The target was the integrase from Agatevirus: MKASKREASFRKDGSSYFMRLKQTGNTLPQPARITIWKWYWEHVGGVQGWETTRTYNRTFEDWAYAHAVFDEILRRADKVTTQA

The starting binder was a nanobody, numbered sequentially along its chain: QVQLQESGGGTVQPGGSLKLSCSAAPEIADDIAIMGWFRQAPGQEREFVAGINLILGSPYYADSVKGRFTISRDNAMNAVYLQMNSVKAEDTAVYYCAARLLGRRGFSPEQYDYWGQGTQVTVSS

The two are predicted to dock like this:
Amino acid sequence: MKASKREASFRKDGSSYFMRLKQTGNTLPQPARITIWKWYWEHVGGVQGWETTRTYNRTFEDWAYAHAVFDEILRRADKVTTQA
Amino acid sequence: QVQLQESGGGTVQPGGSLKLSCSAAPEIADDIAIMGWFRQAPGQEREFVAGINLILGSPYYADSVKGRFTISRDNAMNAVYLQMNSVKAEDTAVYYCAARLLGRRGFSPEQYDYWGQGTQVTVSS
């Protein structure tokens, strides 16, 4: 059994996101977690930069179902910028 | 166990150049969102110098170094570099590499999860 993680970056409604699907257990049906972070550009104290905030964090008891949810999120994105 | 390792510090003349390096241990690399540099001169608070978003590849700088310093990354080696050009006496400080995990916000030292040991940069005439 390979692949315990998938990652993607995507854009939706003018914002940039990073998504990770990670296996959280080894016993079938393998549990998993999908986490999504949203990027923000901020200016604080004379410094500008990117920040992240977690906007989604859902656990799944079934790896195959979690994988399908991951694919659906990407299908609904405006643009997928990277996948791994 | 060293999580971030700096190198490249030293003595440089005003107007000169110096390149700092920082590498992250493999066990922390997947969770790092931002790597960057802070510096601290004697009697001063640690201040932000430059950072880079490791996921988007976007660098950003404190106003005091913009145009003179360049931060870059090598994700395959889990490393970032700070190219310091046109250095000034006020750049003299201990430079610290720092890393911030996904989901953290802000530029203050309190928002960084891992720190290097520091490397001395001295600008002397």

All structures and binding outcomes here were predicted by computer, and none was measured.

The first variant was G106→T in the binder's CDR3, where the glycine backbone hydrogen-bonded to target E51. The takeaway for this swap was that predicted binding held steady, so the starting design remained the incumbent. Threonine only grazed E51. Binder I34 gained contact with target W50, while binder G103 lost its backbone hydrogen bond to target T52 and binder F107 left target V47 and Q48. The gains and losses may have cancelled.

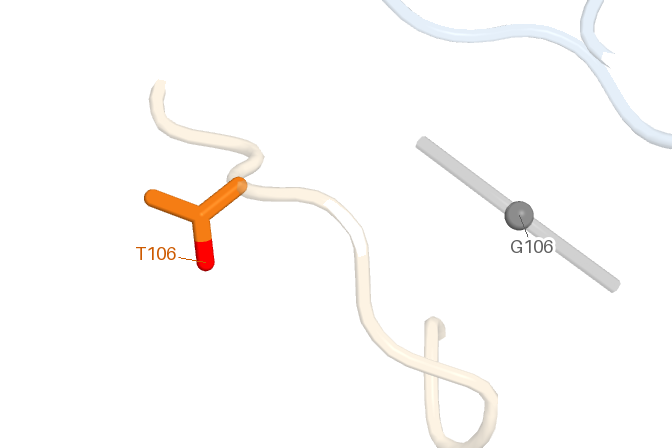
G106→T with the old binder laid onto the new pose, old side chain gray and new orange; target residues, blue in close-ups, are too distant to appear here. These views use one predicted model apiece and draw its polar contacts as dashes; the text counts only contacts that most of the models share.

G106→R replaced the same glycine, backbone-bonded to target E51, with a long, positive side chain. The model suggested higher affinity than before, and this variant became the incumbent. Arginine formed a salt bridge with target E42 and lay against E51, so it probably suited this acidic patch. The pose also shifted: binder I34 met target W50 and binder Y61 made a backbone hydrogen bond to target Q48, while binder S58 and F107 lost packing.

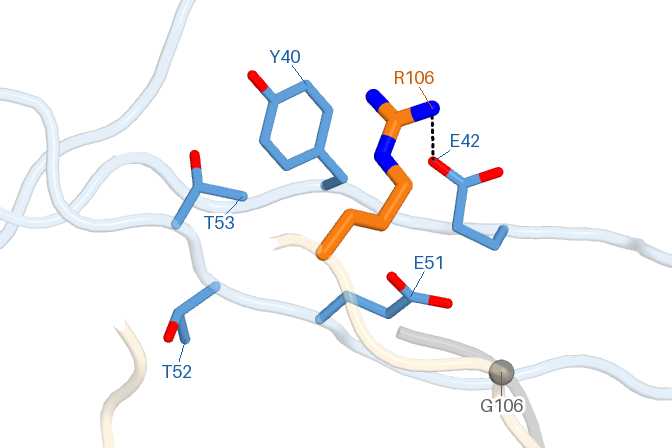
G106→R near target Y40, E42, E51, T52 and T53, with the old binder laid onto the new pose.

Next door, F107→V shrank a binder residue whose backbone now hydrogen-bonded to target E51. The swap improved predicted binding and was carried forward. Valine merely brushed target V44, but binder R105 gained a salt bridge with target E42, binder R106 reached V44, and framework residue F48 settled against target V47. Removing the bulky ring may have let its neighbours fit better.

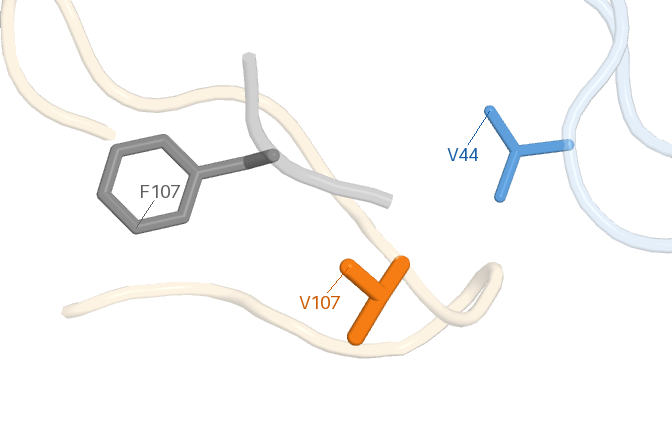
F107→V near target V44, with the old binder laid onto the new pose.

Y60→M changed a CDR2 tyrosine that rested on target W41, Q48, G49 and W50. Here the takeaway was a sharp deterioration in predicted binding, and the incumbent stayed. Methionine kept no stable contact with the target. Binder F48 also left target V47, and binder R106 lost its backbone hydrogen bond to target E51. A flexible chain probably could not replace a broad, flat ring across these strand residues.

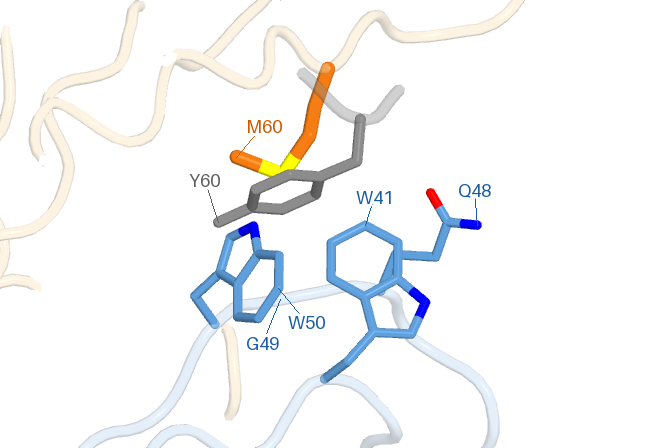
Y60→M beside target W41, Q48, G49 and W50.

G103→L added a side chain to a CDR3 glycine that lightly touched target W37 and T52. The model put affinity far lower than before, and the swap was dropped. The variant could not be placed on the target with confidence, so there were no new contacts to interpret. The loop may have needed glycine's small size or backbone freedom.

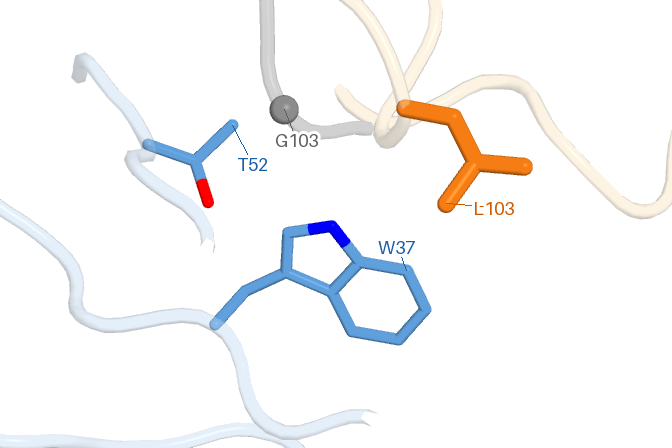
G103→L near target W37 and T52, with the variant laid onto the incumbent's pose.

N53→I made a CDR2 residue hydrophobic where asparagine had sat against target W39 and W50. It greatly weakened predicted binding and was not kept. Isoleucine still touched both tryptophans, but binder L56 lost them and binder I34 lost W50. Although a greasy side chain might seem a natural partner for indole rings, this one, branched close to the backbone, may have unsettled its neighbours.

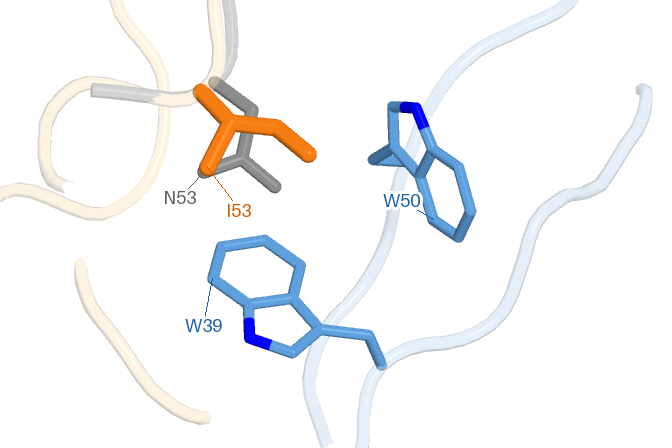
N53→I beside target W39 and W50.

In CDR1, D30→G removed an aspartate that formed a salt bridge with target K5 and a backbone hydrogen bond to target R20. The upshot was that predicted binding deteriorated, leaving the incumbent in place. Glycine only skimmed R20, and binder A33 came away from target W39. Losing the negative charge beside these basic residues was the likely cost, perhaps along with a looser loop.

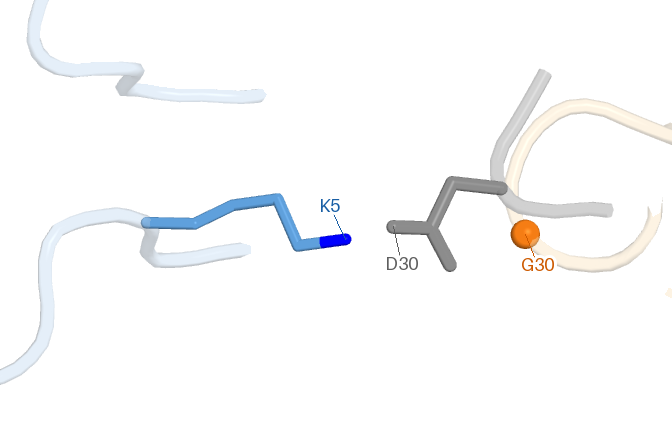
D30→G beside target K5.

V107→I slightly enlarged the CDR3 valine that brushed target V44. The model left affinity about where it was, and valine was retained. Isoleucine touched V44 just as lightly, while binder R105 picked up contact with target Y40. With so little direct contact, the position seemed indifferent to the extra carbon.

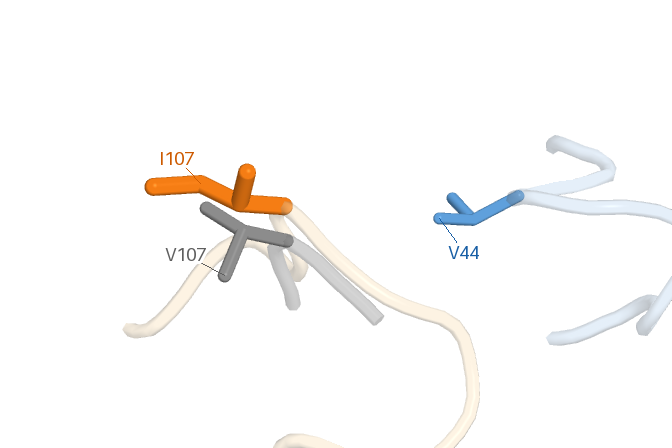
V107→I beside target V44.

N53→V put a smaller hydrophobic residue in place of the binder asparagine on target W39 and W50. It weakened predicted binding severely and was discarded. Valine retained both contacts and binder I34 gained W39, but binder I55 lost W39 and binder L56 lost W50. As with isoleucine, either the early branching or the missing polar amide may have disturbed CDR2.

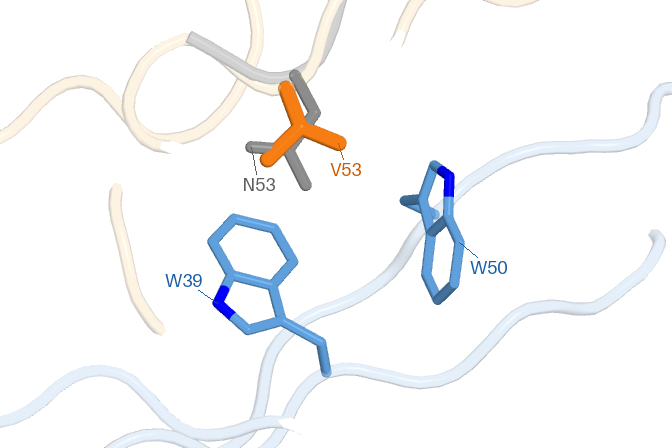
N53→V beside target W39 and W50.

I34→V trimmed a CDR1 residue in contact with target W50. The takeaway was that predicted binding improved, making this variant the incumbent. Valine still met W50, binder R105 gained target Y40, and binder L56 lost W50. The smaller side chain may have fitted more comfortably against the tryptophan, though the contacts did not clearly explain the gain.

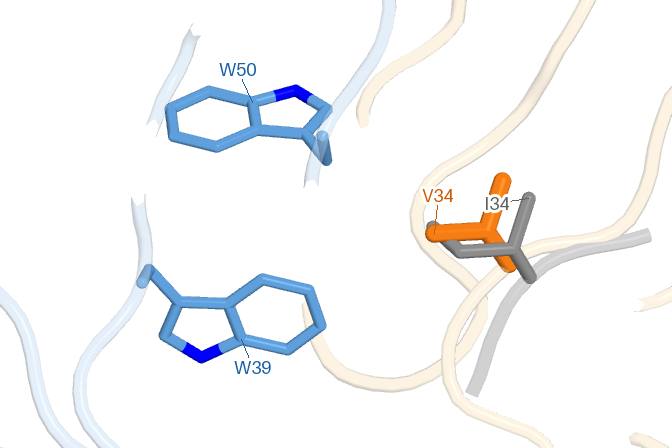
I34→V beside target W39 and W50.

R100→K exchanged one positive residue for another in CDR3, where arginine hydrogen-bonded to the backbone of target W50. The model suggested essentially unchanged affinity, so arginine stayed. Lysine kept that bond and formed a salt bridge with target E51. Binder P109 gained target Q48 and G49, and binder E110 gained target V47 as binder F48 lost it. Either long, positive hydrogen-bond donor apparently served.

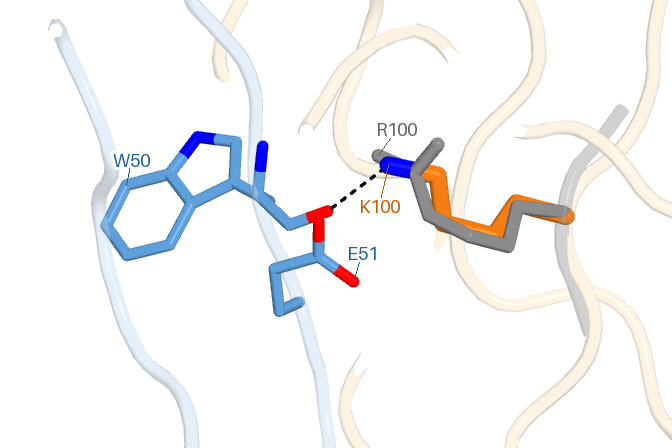
R100→K beside target W50 and E51.

The next variant combined L101→E and V107→I, at CDR3 positions that only grazed target T52 and V44, respectively. The pair had no appreciable effect on predicted binding and was not adopted. Both new residues remained marginal to the interface, and binder D31 lost its salt bridge with target R20. Since V107→I alone had been neutral, position 101 probably tolerated the charge because it scarcely engaged the target.

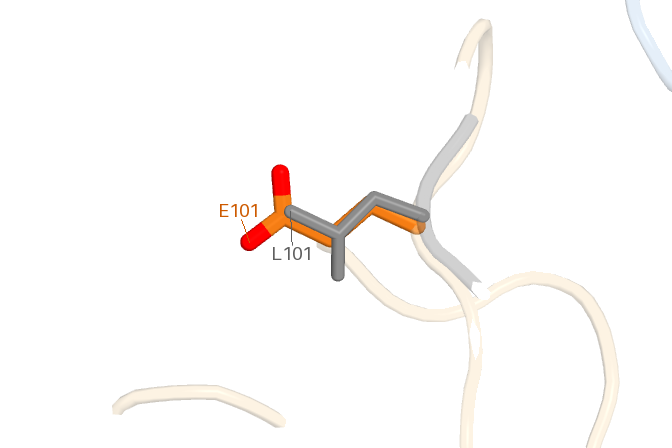
L101→E, with no target residue near enough to be drawn.

N53→Y and R104→L were tried together. The binder's asparagine lay against target W39 and W50, and its arginine made glancing contact with target E51 and T52. The takeaway for the pair was a steep fall in predicted binding, and neither was kept. No reliable pose emerged. Tyrosine might have crowded the tryptophans, or leucine might have removed useful charge near E51, but the effects could not be separated.

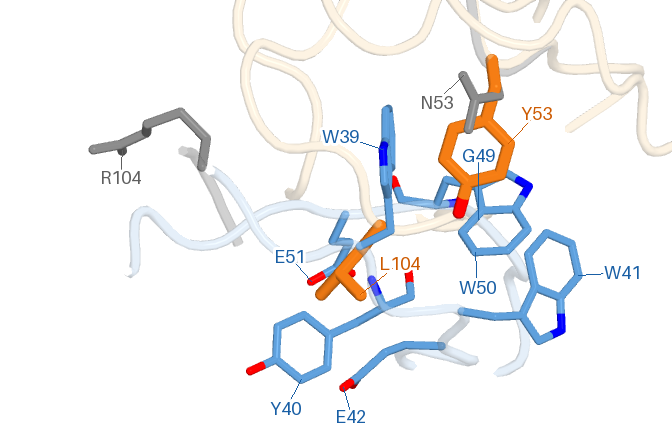
N53→Y and R104→L near target W39, W50, E51 and neighbouring residues, with the variant laid onto the incumbent's pose.

G103→Y placed an aromatic ring on the CDR3 glycine, whose backbone in this incumbent hydrogen-bonded to target T52. The model suggested much lower affinity, and glycine stayed. Tyrosine lost that bond and hardly touched target W37. Binder R105 lost target Y40, E42 and E51, although binder R106 and P109 gained E42 and binder E110 gained target V47. Together with the leucine result, this suggested that the loop could not accommodate bulk here.

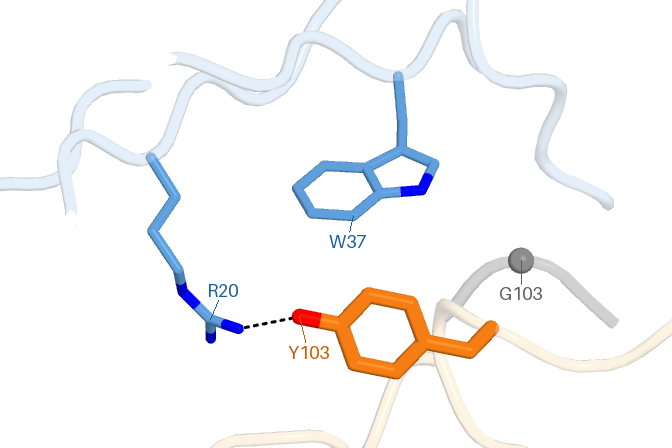
G103→Y near target R20 and W37, with the old binder laid onto the new pose.

D30→Y was paired with R106→H. Binder D30 had its salt bridge to target K5 and backbone bond to target R20. Binder R106 touched target V44, hydrogen-bonded to the target V47 backbone, and held target E51 through packing, a backbone bond and a salt bridge. The pair greatly weakened predicted binding and was dropped. Tyrosine lay against target K5, R20 and K22 and hydrogen-bonded to R20. Histidine kept packing and hydrogen bonds with E51 alone, while binder R105 lost target Y40, E42 and E51. Both swaps gave up salt bridges, a plausible cause, though neither could be blamed individually.

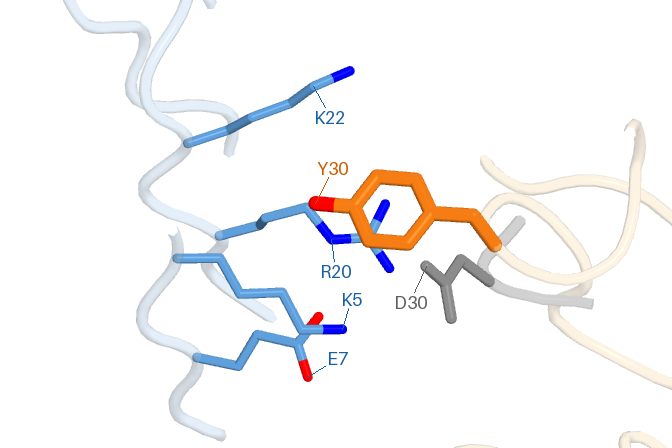
D30→Y beside target K5, E7, R20 and K22.

A33→M lengthened a CDR1 alanine that sat against target W39. The upshot was far poorer predicted binding, so the incumbent stood. Methionine reached target T52 as well as W39, and binder L56 regained target W50. However, binder V34, F48 and Y60 lost target W50, V47 and Q48, respectively. The longer side chain may have acted as a wedge, making contacts at the expense of others.

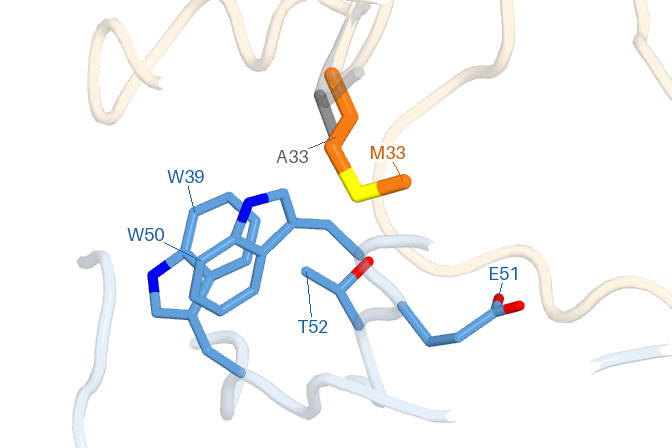
A33→M beside target W39, W50, E51 and T52.

N53→K came with L102→F, changing the CDR2 asparagine on target W39 and W50 and a CDR3 leucine on target F18 and W37. The model put affinity lower than before, and neither swap was retained. Lysine still touched both of its tryptophans, and phenylalanine extended its reach to target W39 and T52. Yet binder I55 lost W39, binder R100 lost its bond to the W50 backbone, and binder R105 lost packing on target E51. Crowding around W39 was possible, but neither swap was tested alone.

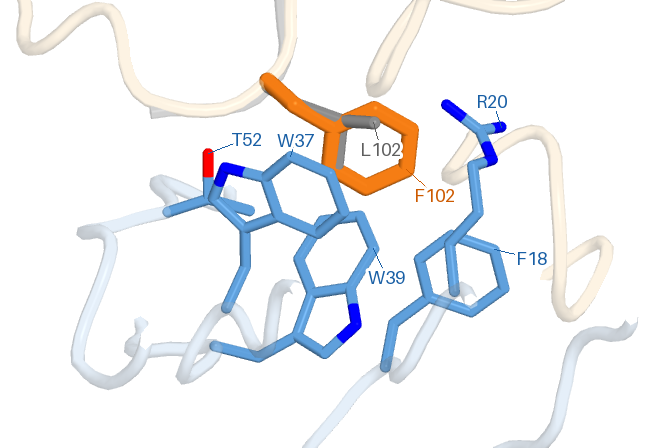
L102→F beside target F18, R20, W37, W39 and T52.

N53→Q and S58→K both altered CDR2, where asparagine contacted target W39 and W50 and serine only brushed W50. Together they improved predicted binding, and the variant became the incumbent. Glutamine kept both tryptophan contacts, lysine lay against W50, and binder L56 reached target T81. Glutamine preserved the polar amide, and lysine's long carbon chain could cover the indole ring. Either or both might have supplied the gain.

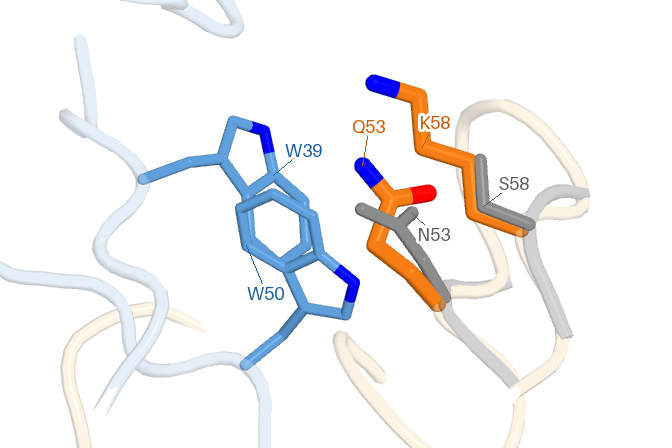
N53→Q and S58→K beside target W39 and W50.

That variant was the best overall, carrying I34→V, N53→Q, S58→K, G106→R and F107→V. Its interface was modelled with confidence, and its predicted binding was far better than that of the starting design.

The final sequence was: QVQLQESGGGTVQPGGSLKLSCSAAPEIADDIAVMGWFRQAPGQEREFVAGIQLILGKPYYADSVKGRFTISRDNAMNAVYLQMNSVKAEDTAVYYCAARLLGRRRVSPEQYDYWGQGTQVTVSS

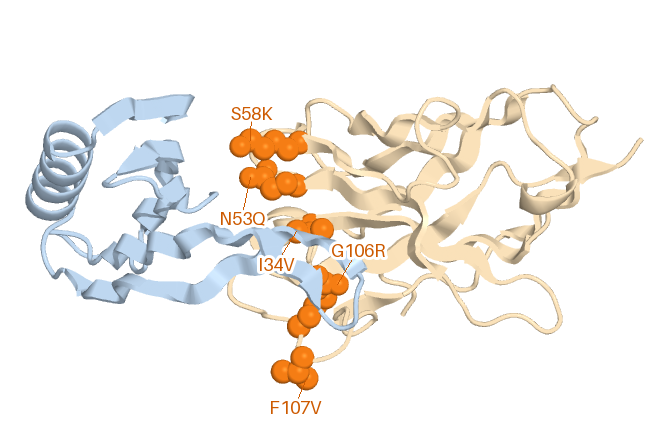
The whole final complex, with the target pale blue, the binder pale orange and side chains that differ from the start as orange spheres.

The predictions favored a binder that covered the target's aromatic strands and matched the charges around them. Binder Y60 provided a broad ring over target W41, Q48, G49 and W50. Around target W39 and W50, the preferred binder residues were a small A33, a compact V34 and an amide at 53, best as glutamine paired with K58. Binder I55 and L102 supplied hydrophobic contact with target F18, W39 and W37.

For the acidic target residues E42 and E51, the predictions favored arginine at binder 106, alongside R105 and either arginine or lysine at 100. The basic target residues K5 and R20 were met by binder D30 and D31, although the D31 salt bridge appeared dispensable in one variant. Binder 103 did best as glycine, with its backbone against target T52, and binder 107 as valine or isoleucine.

The changes to avoid, on these predictions, were bulk at binder 33 or 103, isoleucine or valine at 53, and loss of the ring at 60 or the aspartate at 30. A side chain that touched more of the target was no advantage in itself, and often came with lost contacts among its neighbours.